How can a binder grip a surface where greasy methionine and phenylalanine side chains lie among glycines, exposed backbone and charged lysines? That is the problem posed by this site on an SCP2 domain-containing protein from Bacillariaceae, paired here with a 78-residue, three-helix minibinder.

Target sequence: MGPSAEDIVTAMHRAIKETPSLRSRFNAVVEFCLFDGSDVTKGKIDISKNKKGTSGKADLIASCDLSLFHKLLNKKITPQQAFMQGKLKIKGNMGLAMKLTLVLNATRKALQNENKVQRSKL

Starting binder: SVQERAERLQYQISDAVSQIFQHSGIMTPEDRRELDALIRRIFRVNENEDNYSEADVRELEELLEAFRRFRDRIRRRA

Computed backbone of the complex, before any changes:
Amino acid sequence: MGPSAEDIVTAMHRAIKETPSLRSRFNAVVEFCLFDGSDVTKGKIDISKNKKGTSGKADLIASCDLSLFHKLLNKKITPQQAFMQGKLKIKGNMGLAMKLTLVLNATRKALQNENKVQRSKL
Amino acid sequence: SVQERAERLQYQISDAVSQIFQHSGIMTPEDRRELDALIRRIFRVNENEDNYSEADVRELEELLEAFRRFRDRIRRRA
Repeated sequence: MGPSAEDIVTAMHRAIKETPSLRSRFNAVVEFCLFDGSDVTKGKIDISKNKKGTSGKADLIASCDLSLFHKLLNKKITPQQAFMQGKLKIKGNMGLAMKLTLVLNATRKALQNENKVQRSKL
Repeated sequence: SVQERAERLQYQISDAVSQIFQHSGIMTPEDRRELDALIRRIFRVNENEDNYSEADVRELEELLEAFRRFRDRIRRRA
């Protein structure tokens, strides 16, 4: 089993702190909608340079099944490939779709760092 | 501004592509190849990130028209 949708959203917030360049390179507010059967987890994440907050509209909304998001995190499929297959739905500024890999890579590293901290406490 | 027009086109393109995928079940292999080529073009024009030129806007306009024609063609066969 991979991380839950909630674990992923939490890791995205940590990724901003753990990958200092993420705000400058992505510079946008993104919302992820992760479906796990009938359950949906929405994570709106402010990755803007100016720390605009999440009260406004997201620049990009990316939606997919949680199982697909695990494949994206594990580099088994790219965002472009998932979008071409219709499995990743993108609304908003398509220009930011190129940059989703930045968010995915930072999130994967944050999840990996969490596992290391977990083990050192055992 | 050029950046504002480019961004508006990005939203319109995302809507058109979403409508195309509603008909993915009736696409032939040739339709799929054509769609893939259009998607590659949109990713290529967006490599320039936050620095769109007038040429980029013209490409985005052409892409929007191409996606809409593709959508309409697929819908007529449904």

The binder's first helix lies along target residues K91 to M94 and reaches F83. Its second helix covers target F83, M84 and M98, and the following loop meets target K99. Each design makes one swap in the incumbent, the best binder so far. All structures and outcomes here are computed predictions, untested by experiment.

## Design 1: D36V

Problem: If D36V is made, would you expect a stronger or weaker binder?

Solution: Weaker, by prediction. Binder D36, in helix 2, rests against target M84, and with valine no reliable complex emerges. A greasy group might seem to suit methionine, but valine's branch near the backbone may strain the helix.

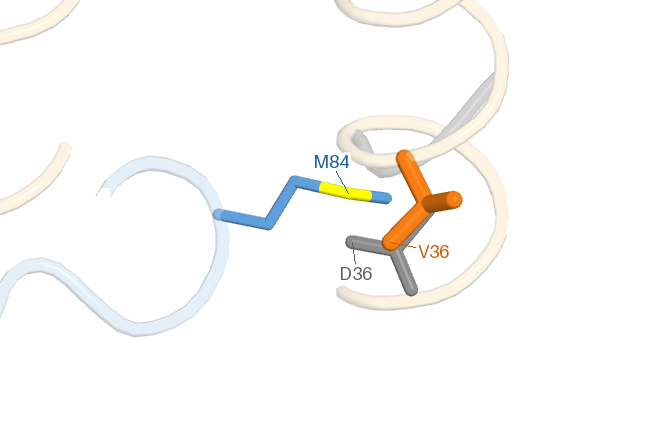
D36V beside target M84, with the old side chain gray, the new one orange and the target blue. Each close-up shows one of several predicted models, with close polar atoms joined by dashes; a bond that most other predictions lack is treated as absent in the text.

## Design 2: S14Y

Problem: Is the S14Y variant predicted to bind more strongly?

Solution: No, it is predicted to bind more weakly. Binder S14, in helix 1, sits against target M94, whereas the variant's placement is uncertain. Tyrosine is probably too bulky for so close an approach.

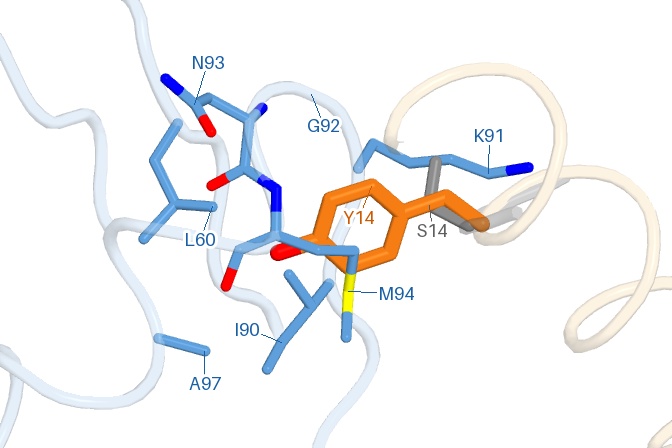
S14Y with target I90 to M94.

## Design 3: F43S

Problem: Does F43S favour or disfavour binding?

Solution: It disfavours predicted binding. From helix 2, binder F43 nestles among target Q80, F83, A97 and M98. The serine variant finds no convincing fit, probably because a small polar group leaves this largely nonpolar patch uncovered.

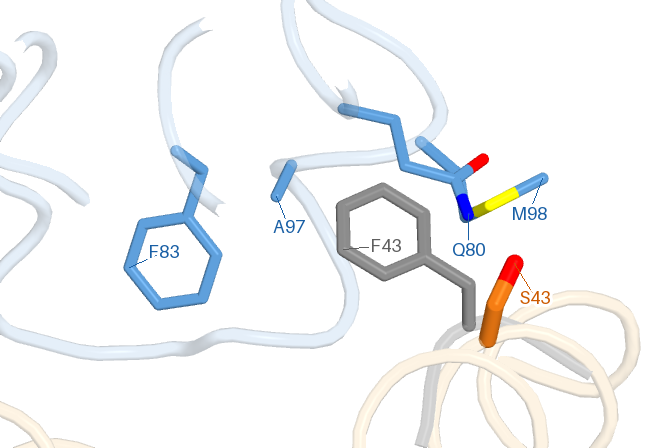
F43S with target Q80, F83, A97 and M98.

## Design 4: R40L

Problem: What effect does R40L have on recognition of the target?

Solution: Predicted recognition is essentially the same. Binder R40, in helix 2, only grazes target Q80. Leucine leans on target M84 instead, and binder S14 gains contact with target K91. These contacts bring no clear advantage, so the swap is not kept.

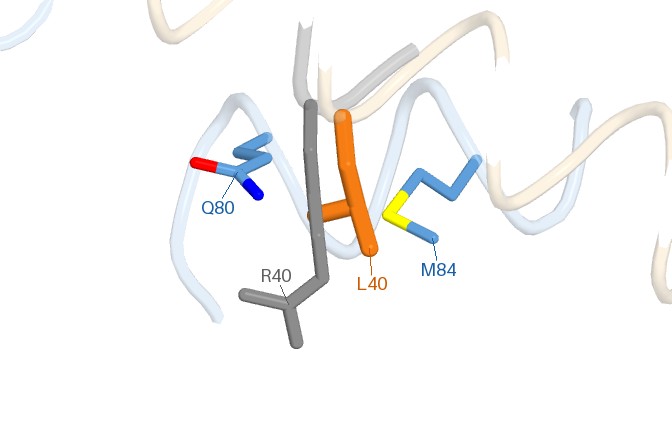
R40L with target Q80 and M84.

## Design 5: F43L

Problem: How does F43L look for binding?

Solution: Poor; modelled binding deteriorates. Leucine keeps the position greasy, yet the variant has no dependable binding mode. The patch around target F83 and M98 seems to need the size or flat face of the ring as well.

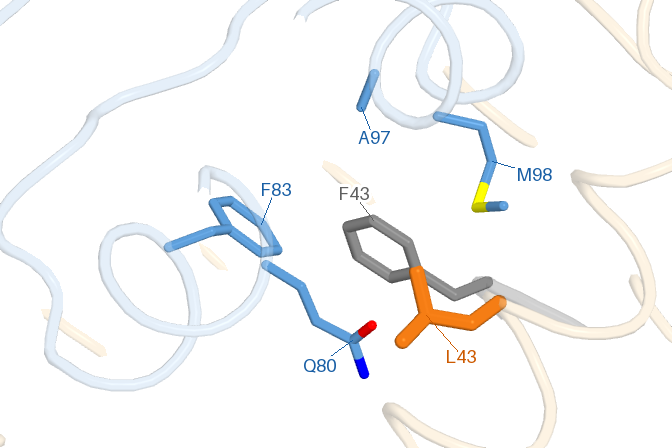
F43L with target Q80, F83, A97 and M98.

## Design 6: N46L

Problem: How does N46L change affinity for the target?

Solution: It is expected to lower it. Binder N46, late in helix 2, lies against target G95, and the variant cannot be placed with confidence. Glycine leaves its backbone accessible, which may suit a polar amide better than a hydrocarbon.

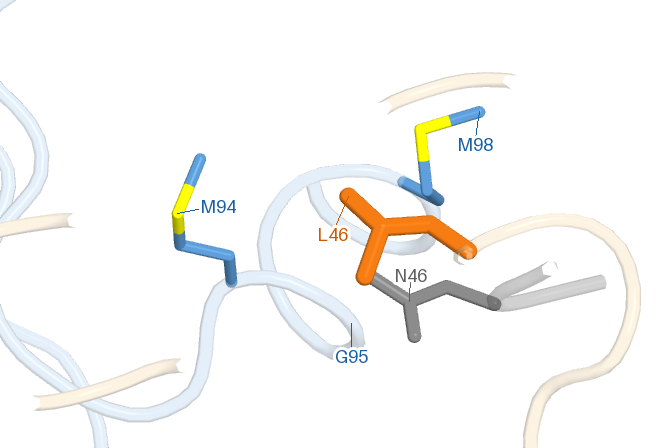
N46L with target M94, G95 and M98.

## Design 7: V17I

Problem: With V17I, would you call the result a stronger or weaker binder?

Solution: Stronger, as computed. Both residues reach target F83 from helix 1, but isoleucine's extra carbon may fit the ring more snugly. Binder S14 also gains contact with target G92, and binder R40 with target M84. This design becomes the incumbent.

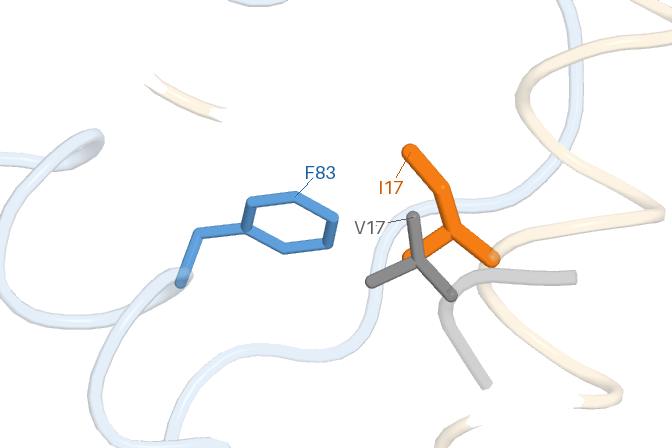
V17I with target F83.

## Design 8: Q10L

Problem: Is the Q10L variant expected to bind more tightly?

Solution: No, its predicted binding is far weaker. Binder Q10, in helix 1, lies along target N93, M94 and G95 and hydrogen bonds to the G95 backbone. Leucine's side chain cannot make that bond, which may be why no trustworthy complex results.

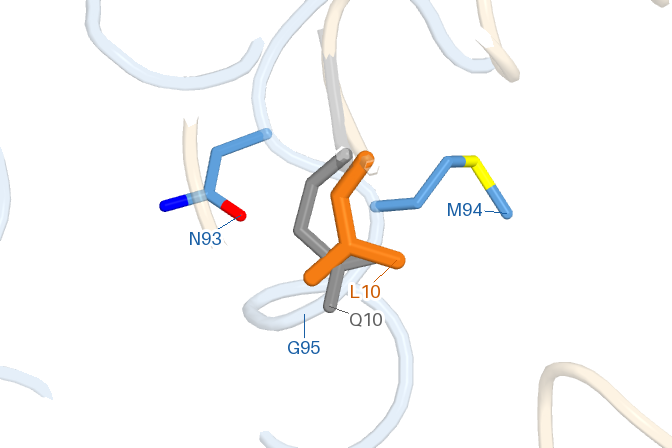
Q10L with target N93, M94 and G95.

## Design 9: F21I

Problem: Does F21I work for or against binding?

Solution: Strongly against, the prediction says. Binder F21, in helix 1, covers target F83 and G86, while the variant's position is unresolved. A flat ring can plausibly lie across a phenylalanine and a glycine in a way that shorter, branched isoleucine cannot.

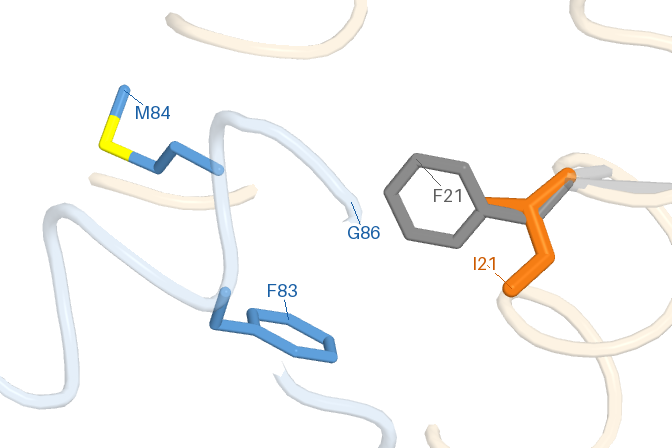
F21I with target F83, M84 and G86.

## Design 10: F43S

Problem: How does F43S affect recognition now that the binder carries I17?

Solution: Predicted recognition suffers badly. The incumbent's F43 still meets target Q80, F83, A97 and M98, and serine again yields no credible arrangement. Isoleucine at binder position 17 apparently cannot make up for the missing ring.

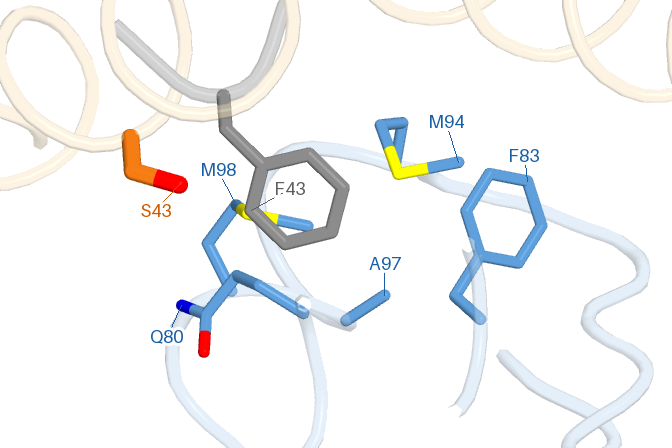
F43S with target Q80, F83, M94, A97 and M98.

## Design 11: E7R

Problem: How does E7R look for binding?

Solution: Promising: computed binding improves. Binder E7, in helix 1, holds a negative charge near target D59, which is also negative. Arginine merely brushes target N93, so relief of that repulsion is the likelier cause. Binder E49 also gains contact with target G95. The incumbent now carries V17I and E7R.

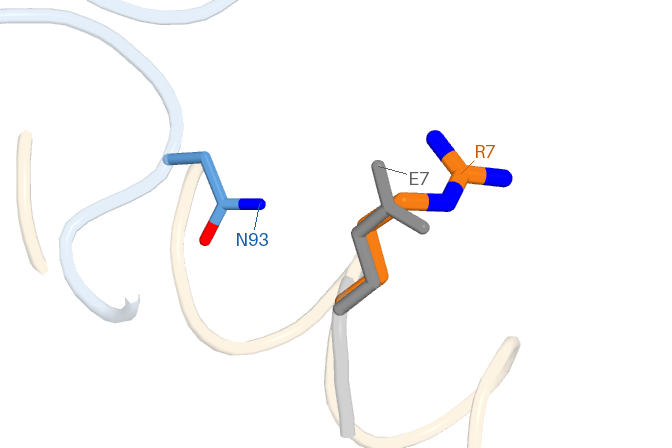
E7R with target N93.

## Design 12: F43P

Problem: What does F43P do to affinity?

Solution: It sharply lowers predicted affinity. The ring that meets target Q80, F83, A97 and M98 is gone, and the variant docks unconvincingly. Proline also lacks a backbone NH and may distort helix 2.

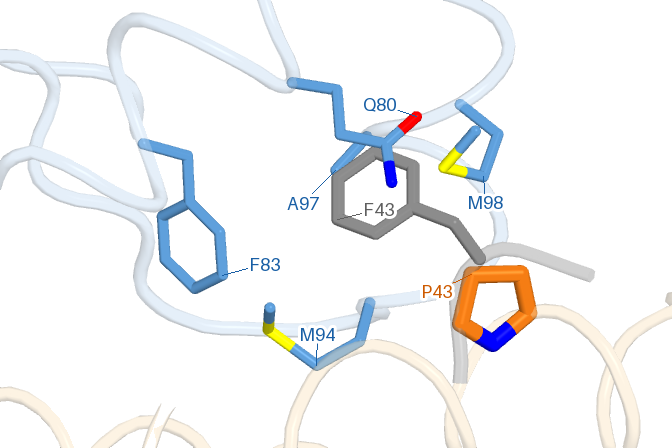
F43P with target Q80, F83, M94, A97 and M98.

## Design 13: D36N

Problem: Would D36N give a stronger or weaker binder?

Solution: Neither; predicted binding is comparable. Asparagine keeps the contact with target M84, though binder E49 loses touch with target G95. Set beside D36V, this suggests that shape or polarity matters more here than charge. The incumbent stands.

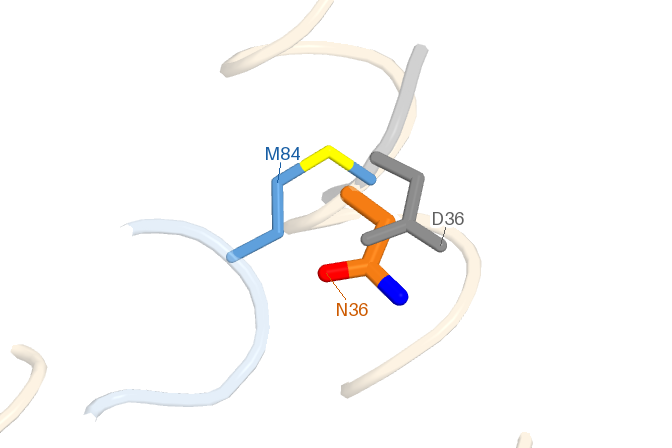
D36N with target M84.

## Design 14: I42L

Problem: Is the I42L variant predicted to bind more strongly?

Solution: Yes, it is predicted to. Binder I42, in helix 2, has no consistent target contact, whereas leucine reaches target M94. Moving the branch outward probably brings nonpolar surface up to the methionine. Binder F43 loses contact with target A97, but the swap joins the incumbent.

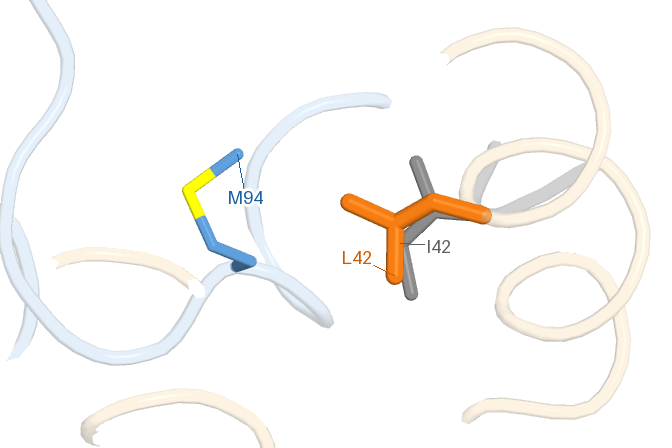
I42L with target M94.

## Design 15: Y11R

Problem: Does Y11R favour or disfavour binding?

Solution: It greatly disfavours modelled binding. Binder Y11, in helix 1, lies over target G92 and N93 and hydrogen bonds to the backbone of target D59. Arginine leaves the complex ill defined. Its charge could complement that aspartate, but a flexible chain probably cannot replace a rigid ring and its hydroxyl.

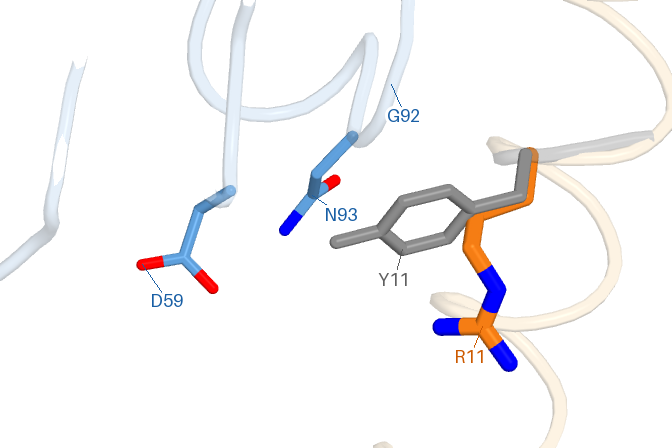
Y11R with target D59, G92 and N93.

## Design 16: Y52F

Problem: What happens to recognition of the target with Y52F?

Solution: Predicted recognition suffers severely. Binder Y52, in the loop after helix 2, only skims target G95, yet removing its hydroxyl leaves no reliable fit. So faint a contact does not explain the result; perhaps the hydroxyl helps organise the loop.

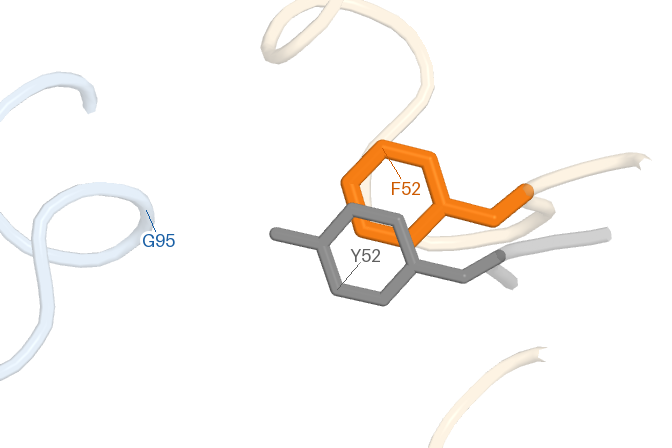
Y52F with target G95.

## Design 17: E65D

Problem: How does E65D look for binding?

Solution: Unremarkable, with predicted binding about the same. Neither residue engages the target steadily from helix 3, and the swap preserves the charge. The incumbent keeps E65.

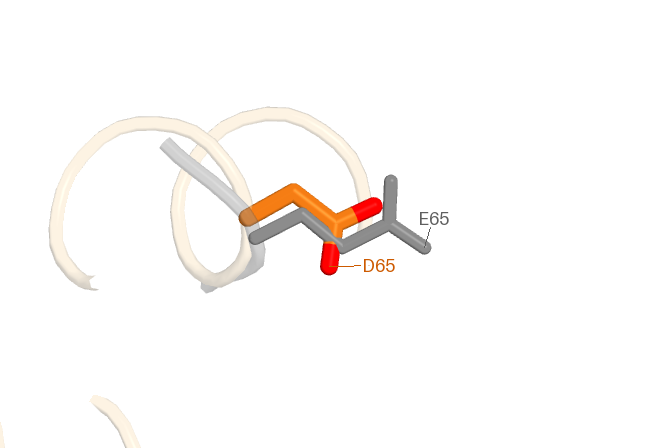
E65D, with no target residue near enough to draw.

## Design 18: F70L

Problem: How does F70L change affinity for the target?

Solution: It is expected to raise it. Neither side chain makes lasting target contact from helix 3. Elsewhere, binder F43 regains target A97, while binder S14 loses a hydrogen bond to the backbone of target I90. These changes offer no clear explanation, though the helices may settle together differently. The swap is carried forward.

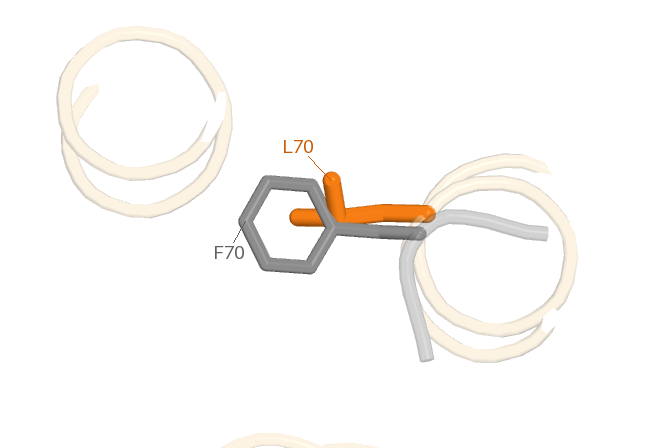
F70L, with no target residue near enough to draw.

## Design 19: Q10W

Problem: If Q10W is made, would you expect a stronger or weaker binder?

Solution: Much weaker, by prediction. The incumbent's Q10 fits along target N93 to G95 and bonds to the backbone there, whereas tryptophan gives no well-supported complex. Together with Q10L, this suggests that greasy bulk cannot replace a slender amide.

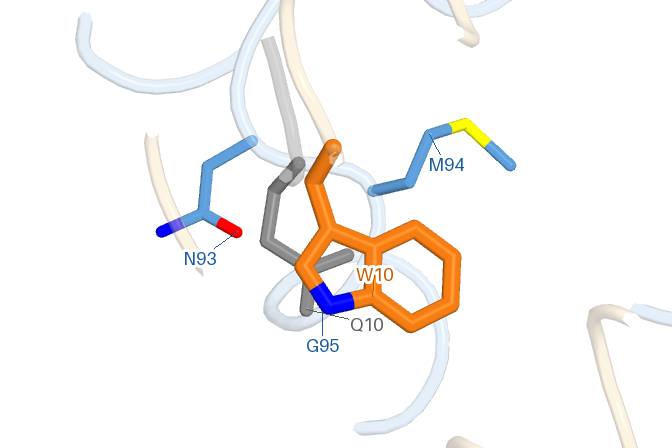
Q10W with target N93, M94 and G95.

## What this target wants

The best design overall is design 18, which combines E7R, V17I, I42L and F70L. It is predicted to bind far better than the start, with a confidently modelled interface.

Final binder: SVQERARRLQYQISDAISQIFQHSGIMTPEDRRELDALIRRLFRVNENEDNYSEADVRELEELLEAFRRLRDRIRRRA

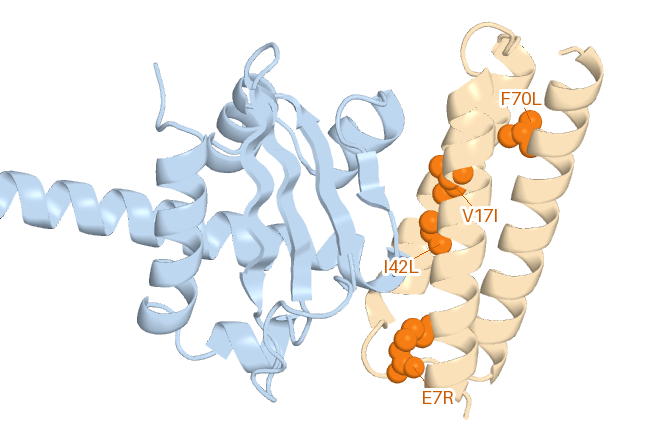
The final complex, with the target pale blue, the binder pale orange and side chains that differ from the start as orange spheres.

The predictions favour closely fitted nonpolar side chains over target F83, M84, M94 and M98. On the binder, that means aromatic rings at F21 and F43, supported by aliphatic I17, I39 and L42. At binder position 36, beside target M84, aspartate and asparagine serve about equally.

Along the target's accessible backbone, they favour hydrogen bonding partners: binder Q10 for target G95, binder Y11 for target D59, a small binder S14 for target G92, and binder N46 for target M94. Charges are best kept complementary, with binder D15 facing target K91, binder E49 and D50 facing target K99, and arginine in place of glutamate at binder position 7. Away from the main contacts, they prefer binder Y52 and L70, for reasons that remain unclear.

They argue against replacing the binder's interface rings, removing the hydroxyl of its Y52, crowding position 14, or putting greasy side chains in place of the polar ones at positions 10, 36 and 46.